# Mutational analysis of a minibinder against a maleylpyruvate isomerase N-terminal domain-containing protein

The target was a maleylpyruvate isomerase N-terminal domain-containing protein from Acidobacteriota.

Target sequence: MKKAELLERVRGAHGEMLRALEGLTEEEATRAGLNPNWSVRDALSHVVAWELEGARSIKAIGEGTYQPRPFDKEAIDTFNDSAVEERRSRTFAEVRAEFDEAHREMTQVLETLPDEIEERTPTYKFAEGVTFRHLSQHAAQIAEWRKKMMNAE

Starting binder sequence: MHPYDGLRVLSDEDRQILIDLFEAVRAARRRGEPSGPLVQEFKILLQVLSQNAALQNPGVLEPAIEANRRMIERFDNEQQ

Here is the predicted structure of the unmutated complex.
């Protein structure tokens, strides 16, 4: 895949999430119920944390310093819980700004790659997994929840 | 137990990437060629693909963890 095509997909997914968030108030975005215990802000915090982790991993692979980490439930659950808990003291506007910054960090890292990117590689799979696949899923979840909220009012 | 059975939590495409790479490691070892870089890439791919599957569907996290452990053990045992 061309690097420009990968960047276009990453930017497209960022835009898709921004459209899903458009027009939400602080109250609507911090209301629990998106999934039983999460608000929209919590879901956004979750995707921010994973996009930053993906960017760091891709950078480390390019530098030859990446080390596979133990893949266990406690580590994954702790990462997910910390991502949300760390940002519950922040406003939706602040977390949305962090999402824009995470996007900039990812695109900056991807710009350092060769013009041709092999799709069967860790670098591509990190980018794909934490951007357009992950973001599209949560954007759809948020859009569906907003329809339910609008109907309940 | 078939060594790739635990990889069913992955898509068909992602599973095939790991199968192809595992077979490439085995082929290099049979020829007496260095396999270290291929083993490293396999371990990184195993982690990121399993992580991606769990991000898409949290319910597969524990099966993905068990599949990772079994595949690493398989690699380690076949080096003897």
């Amino acid at each position: 895949m061309k690097k420009a095509e990968l960047l276009e997909r990453v930017r497209g997914a960022h835009g898709e999430m921004l459209r899903a968030l458009e027009g939400l108030t602080e109250e609507e975005a911090t209301r629990a119920g998106l999934n039983p215990n999460w608000s929209v802000r919590d879901a956004l915090s979750h995707v921010v944390a994973w996009e930053l982790e993906g960017a760091r991993s891709i950078k480390a692979i390019g530098e030859g310093t990446y080390q596979p980490r133990p893949f266990d439930k406690e580590a994954i659950d702790t990462f997910n819980d910390s991502a949300v808990e760390e940002r519950r003291s922040r406003t939706f506007a602040e977390v949305r700004a962090e999402f824009d910054e995470a996007h900039r960090e990812m695109t900056q890292v991807l710009e350092t790659l060769p013009d041709e990117i092999e799709e069967r590689t860790p670098t591509y799979k990190f980018a794909e997994g934490v951007t357009f696949r992950h973001l599209s899923q949560h954007a759809a979840q948020i859009a569906e929840w907003r329809k339910k909220m609008m109907n309940a009012e | 137990m078939h060594p790739y059975d635990g990889l069913r939590v992955l898509s068909d495409e992602d599973r095939q990437i790991l199968i192809d790479l595992f077979e490439a490691v085995r082929a290099a070892r049979r020829r007496g060629e260095p396999s270290g870089p291929l083993v490293q890439e396999f371990k990184i791919l195993l982690q990121v693909l399993s992580q991606n599957a769990a991000l898409q569907n949290p319910g597969v996290l524990e099966p993905a963890i068990e599949a990772n452990r079994r595949m690493i053990e398989r690699f380690d045992n076949e080096q003897q």

All structures and outcomes described here were predicted by computation, and none was measured.

(1) The first candidate introduced I17D, L49W, E62D and I65Q into the starting binder, which served as the initial reference. The original residues lay against target Arg120, Lys125, Lys73 and the Phe71–Lys73 stretch, respectively. Predicted affinity decreased sharply. Asp17 formed salt bridges with target Arg120 and Lys125, and Gln65 hydrogen-bonded to the target's Phe71 backbone, but Trp49 found no stable partner and Asp62 hardly reached target Lys73. The new polar bonds may not have compensated for lost packing.

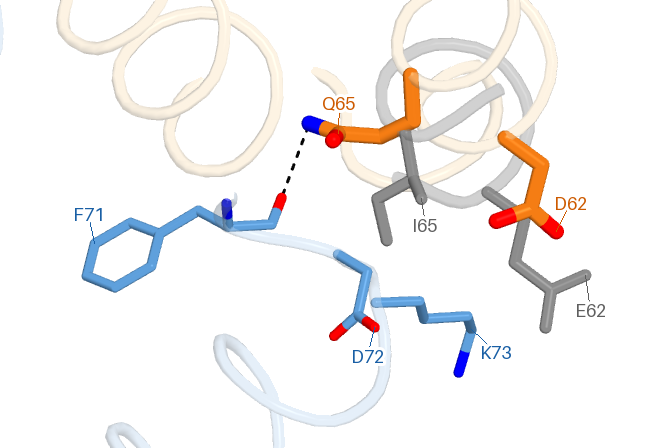
I65Q and E62D beside target Phe71, Asp72 and Lys73, with old side chains in gray, new ones in orange and target residues in blue. In every panel, a dashed line is a polar contact in that particular model; the text goes by what most predictions agree on, which may be fewer bonds.

(2) K43M, N52D, Q56N and N68W were combined next. Binder Lys43 had no regular partner, Asn52 hydrogen-bonded to the backbone of target Lys125, Gln56 bonded to target Arg133 and Gln137, and Asn68 touched target Phe71. This candidate came out behind in the prediction. Met43 and Trp68 added packing, and Asp52 paired with target Arg133, but the shorter Asn56 kept only its backbone bond to target Gln137. Losing the side-chain hydrogen bonds at positions 52 and 56 plausibly outweighed the gains.

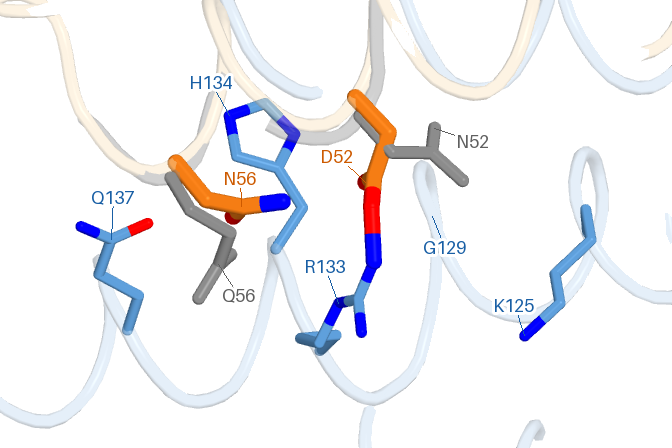
Q56N and N52D with target Lys125, Gly129, Arg133, His134 and Gln137.

(3) L49H alone replaced a binder leucine that rested against target Lys125. Predicted affinity was much lower. The histidine still touched that lysine, so the contacts do not explain the size of the effect. A polar ring may suit the lysine's hydrocarbon stem less well than leucine does.

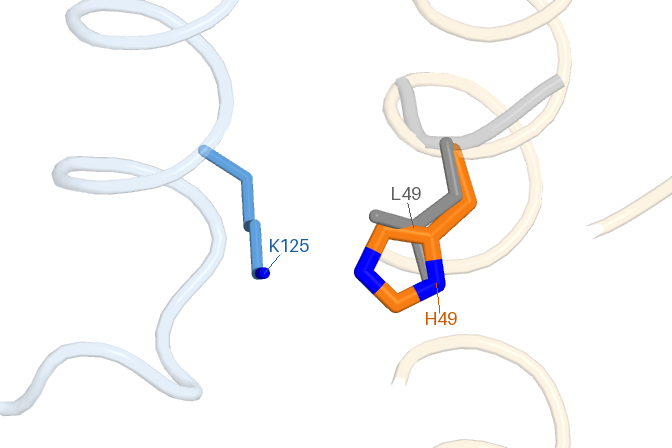
L49H beside target Lys125.

(4) Q40E, E41Y, V48I and N52D all fell in the binder's third helix. The original residues contacted target Pro68, Pro122, the Lys125–Phe126 pair and the Lys125 backbone, respectively. Predicted affinity decreased. Tyr41 and Ile48 both touched target Pro122, but Glu40 disengaged and Asp52 again traded its backbone bond for a salt bridge with target Arg133. The recurrence cast suspicion on N52D without isolating it.

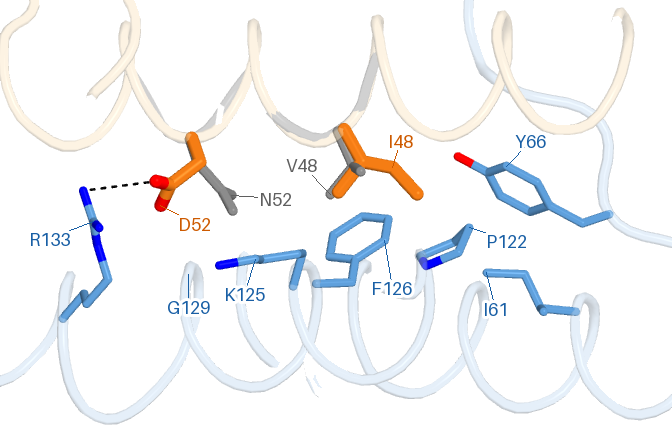
V48I and N52D among target residues including Pro122, Lys125, Phe126 and Arg133.

(5) D20W replaced a binder aspartate that formed a salt bridge with target Arg120. The candidate came out level with the reference in the prediction. Tryptophan only grazed the arginine, suggesting that this ion pair contributed little, as is common where water competes for both charges.

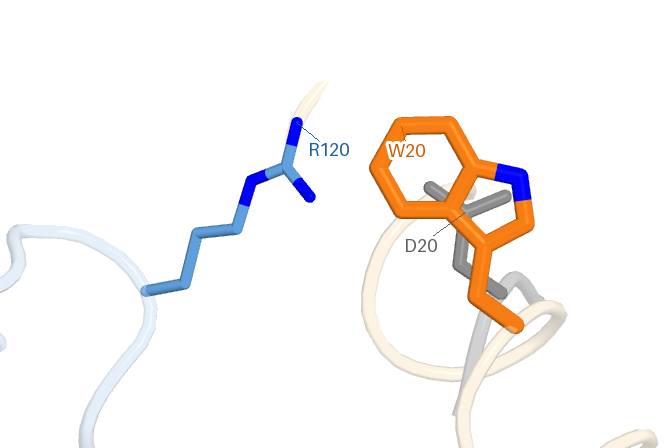
D20W beside target Arg120.

(6) The next candidate carried I44W, N52Y, L61W and E62D. Binder Ile44 had packed against target Tyr66, Pro68 and Pro122, and Asn52 had bonded to the target's Lys125 backbone. Leu61 had touched target Phe71 and Ile76, and Glu62 target Lys73. Predicted affinity fell steeply. Trp44 additionally reached target Ile61, but Tyr52 lacked the backbone bond, Trp61 lost target Phe71 and Asp62 had no partner. Binder Gln56 also left target Arg133, so the bulky rings may have disturbed the fit beyond their own sites.

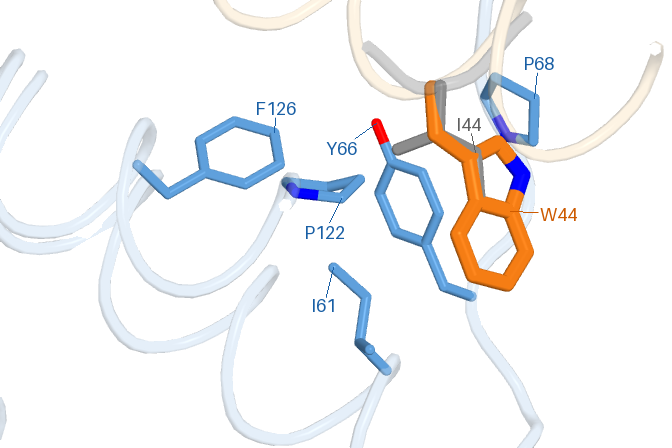
I44W with target Ile61, Tyr66, Pro68, Pro122 and Phe126.

(7) M1S, G6S, R74L and N77R altered binder residues with no persistent target contact. Predicted affinity increased, and this candidate became the reference. The new residues also stayed clear of the target. Elsewhere, binder Leu45 gained target Lys125, while binder Gln47 exchanged its bond to target Tyr66 for contact with target Phe71. An indirect effect on the binder's fold or seating seemed likely, and no single mutation could be credited.

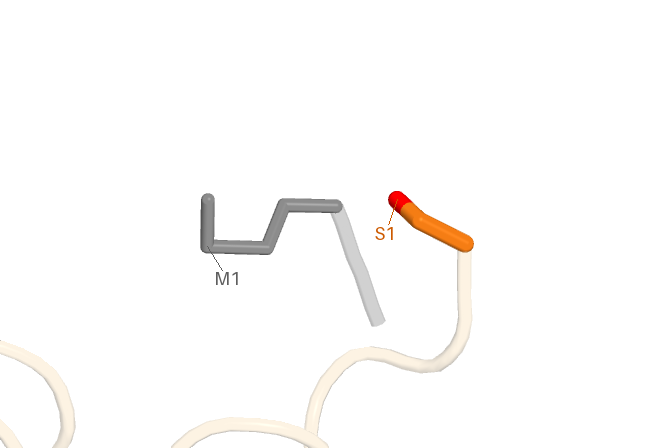
M1S, with the old binder laid onto the new pose and no target residue near enough to draw.

(8) I44V, Q51D, N52K and E62Q were made on this new reference. The replaced residues contacted target Tyr66 and Pro122, Trp50, the Lys125 backbone and Lys73, respectively. The candidate came out far behind in the prediction. Val44 retained its partners, Gln62 barely reached its own, and Asp51 and Lys52 formed salt bridges with target Arg69 and Glu128. However, Lys52 gave up the backbone bond and placed a positive charge near target Lys125 and Arg133, a likely source of repulsion.

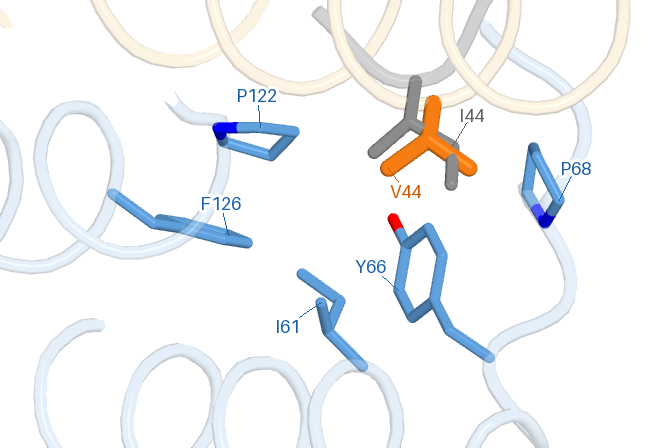
I44V with target Ile61, Tyr66, Pro68, Pro122 and Phe126.

(9) E41D, I44Y, L55A and E62M followed. Binder Glu41 had touched target Pro122, Ile44 target Tyr66 and Pro122, Leu55 target Trp50 and His134, and Glu62 target Lys73. Predicted affinity was far lower. Tyr44 added a bond to the target's Tyr66 backbone and Met62 preserved its contact, but Asp41 disengaged and Ala55 only brushed target His134. Removing leucine from the aromatic patch probably contributed, as may the separation of binder Gln56 from target Arg133.

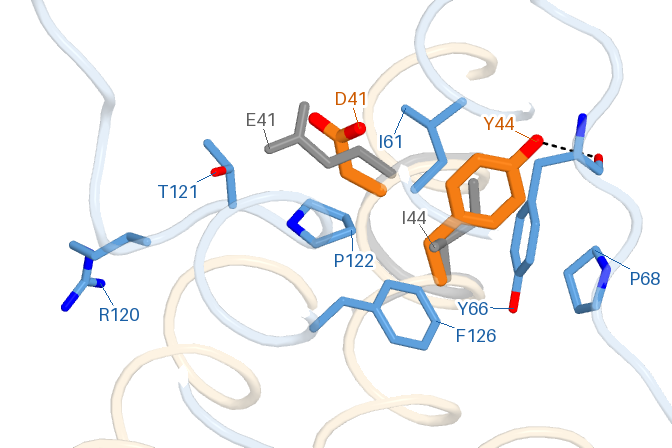
I44Y and E41D near target residues including Tyr66, Pro68 and Pro122.

(10) L45Y, S50M, A64R and I65K were then applied together. Binder Leu45 had lain against target Thr121, Pro122 and Lys125, while the other three bordered target Phe71, Ala64 only loosely. A large decrease in predicted affinity resulted. Tyr45 bonded to the target's Arg120 backbone but left target Lys125. Met50 stayed on target Phe71, whereas Arg64 and Lys65 did not, suggesting that charged side chains covered this ring poorly.

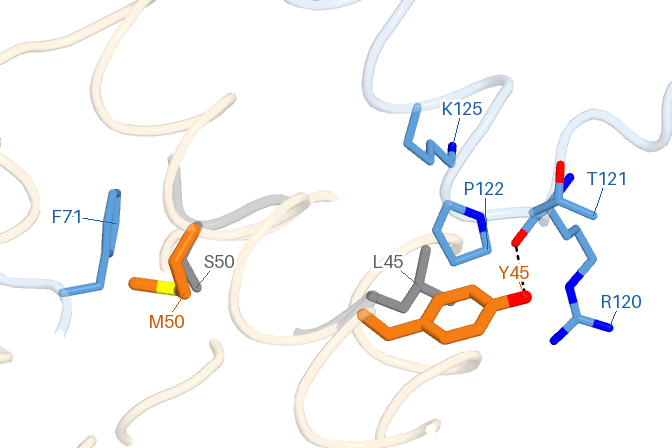
L45Y and S50M with target Phe71, Arg120, Thr121, Pro122 and Lys125.

(11) Q51Y changed a binder glutamine that lay against target Trp50. Predicted affinity was essentially unchanged. Tyrosine kept that contact and extended to target Phe71, Ile76 and Phe126. The site evidently had room for a ring, although the contacts do not reveal why broader packing brought no benefit.

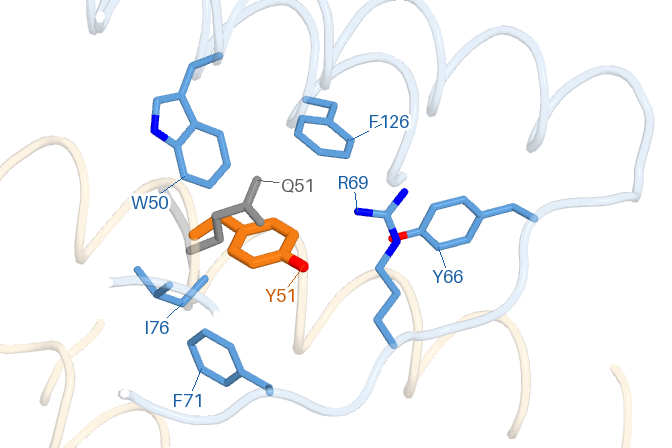
Q51Y among target residues including Trp50, Phe71, Ile76 and Phe126.

(12) L55S replaced the binder leucine nestled against target Trp50 and His134. Predicted affinity decreased. Serine lost the tryptophan and made only glancing contact with target His134 and Gln137. In agreement with the candidate containing L55A, this suggested that the patch needs a sizeable hydrophobic side chain.

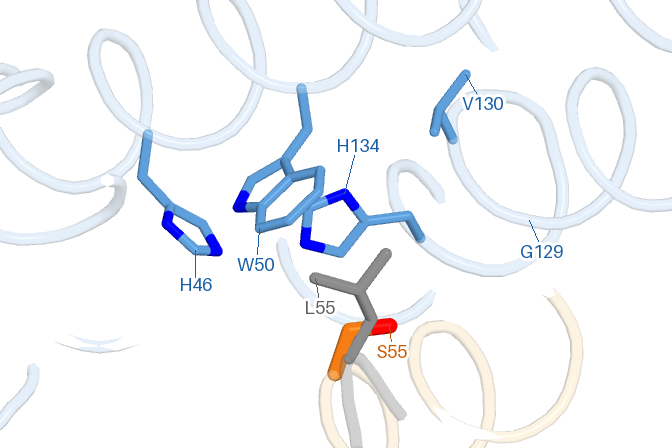
L55S with target His46, Trp50, Gly129, Val130 and His134.

(13) D14N neutralized a binder aspartate paired with target Lys125. The prediction placed this candidate about even with the reference. Asparagine hydrogen-bonded to the same lysine, so a neutral polar partner apparently sufficed.

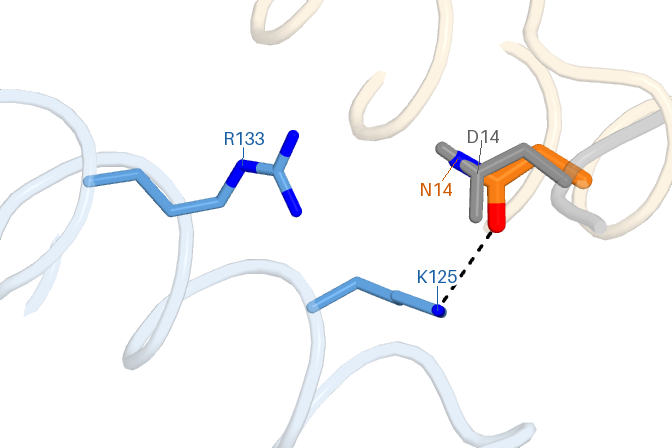
D14N with target Lys125 and Arg133.

(14) E13D shortened a binder glutamate that only skimmed target Lys125. Predicted affinity held steady. Aspartate made no lasting contact, and so marginal an interaction was presumably cheap to lose.

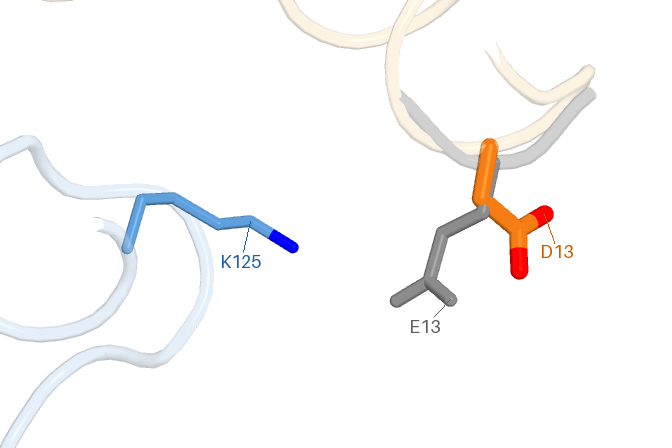
E13D near target Lys125.

(15) L21A trimmed a residue in the binder's second helix that had no consistent target contact. The candidate came out ahead in the prediction and became the reference. Alanine likewise lay away from the target, but binder Ile44 now reached target Ile61, while binder Leu45 and Gln47 shed some contacts. The smaller side chain may have let the helices settle differently, though the contacts alone do not account for the gain.

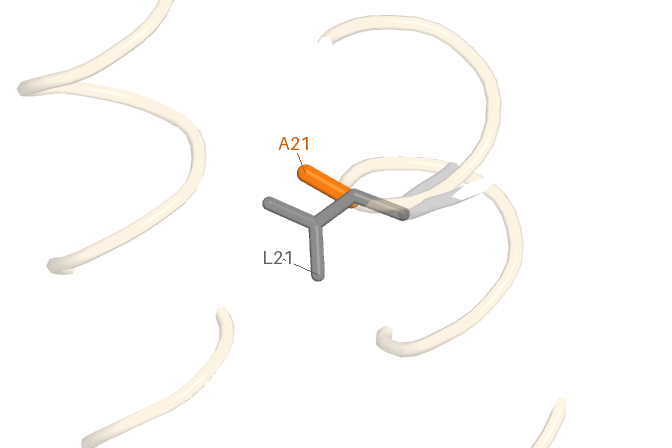
L21A, with no target residue near enough to draw.

(16) I44M altered the binder residue now packed against target Ile61, Tyr66 and Pro122. Predicted affinity remained about the same. Methionine kept these partners, suggesting that a flexible hydrophobic chain could fill the site as well as a branched one.

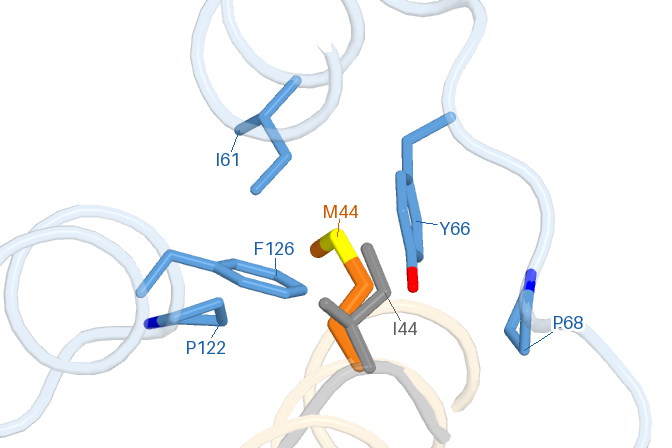
I44M with target Ile61, Tyr66, Pro68, Pro122 and Phe126.

(17) E62D, here alone, shortened a binder glutamate that by now scarcely touched target Lys73. There was no appreciable change in predicted affinity, although aspartate formed a salt bridge with the lysine. This mutation was therefore an unlikely main cause of the losses in candidates 1 and 6, albeit on a different background.

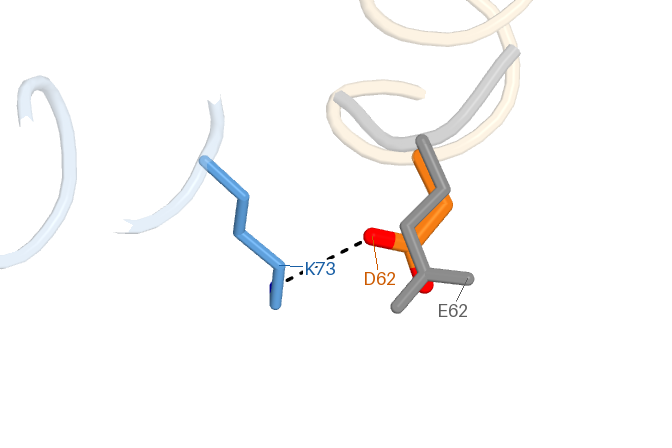
E62D beside target Lys73.

Candidate 15 was the best design overall, carrying M1S, G6S, L21A, R74L and N77R. Its predicted affinity was higher than that of the starting binder, and its interface was modelled with confidence.

Final binder sequence: SHPYDSLRVLSDEDRQILIDAFEAVRAARRRGEPSGPLVQEFKILLQVLSQNAALQNPGVLEPAIEANRRMIELFDREQQ

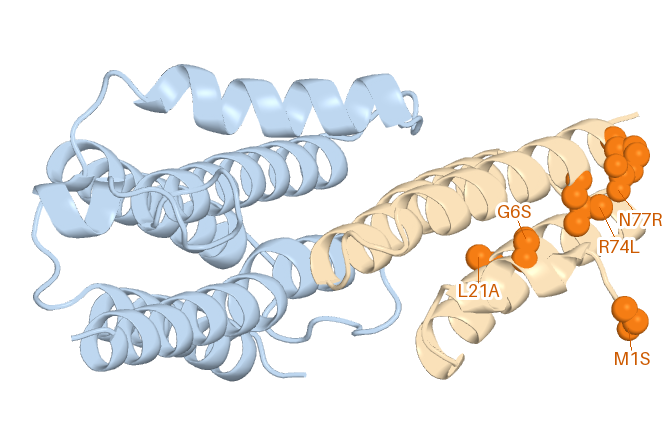
The final complex, with the target in pale blue, the binder in pale orange and side chains differing from the start as orange spheres.

The predictions favored preserving the binder's third helix, which carried most of the interface. Single mutations gave the clearest support to Leu49 against target Lys125 and Leu55 against target Trp50 and His134, arguing against polar replacements at either. Position 44 accepted isoleucine or methionine against target Ile61, Tyr66 and Pro122, and position 51 accepted glutamine or tyrosine. Combined mutations suggested, less firmly, keeping Asn52 and Gln56 for their hydrogen bonds, Leu45 and Val48 for packing around target Pro122 and Phe126, and Leu61 and Ile65 against target Ile76 and Phe71. They also cautioned against positive charge at position 52, charged residues over target Phe71 and several bulky substitutions at once. Salt bridges at binder positions 14, 20 and 62 made little difference, and the only predicted gains came from positions that did not touch the target.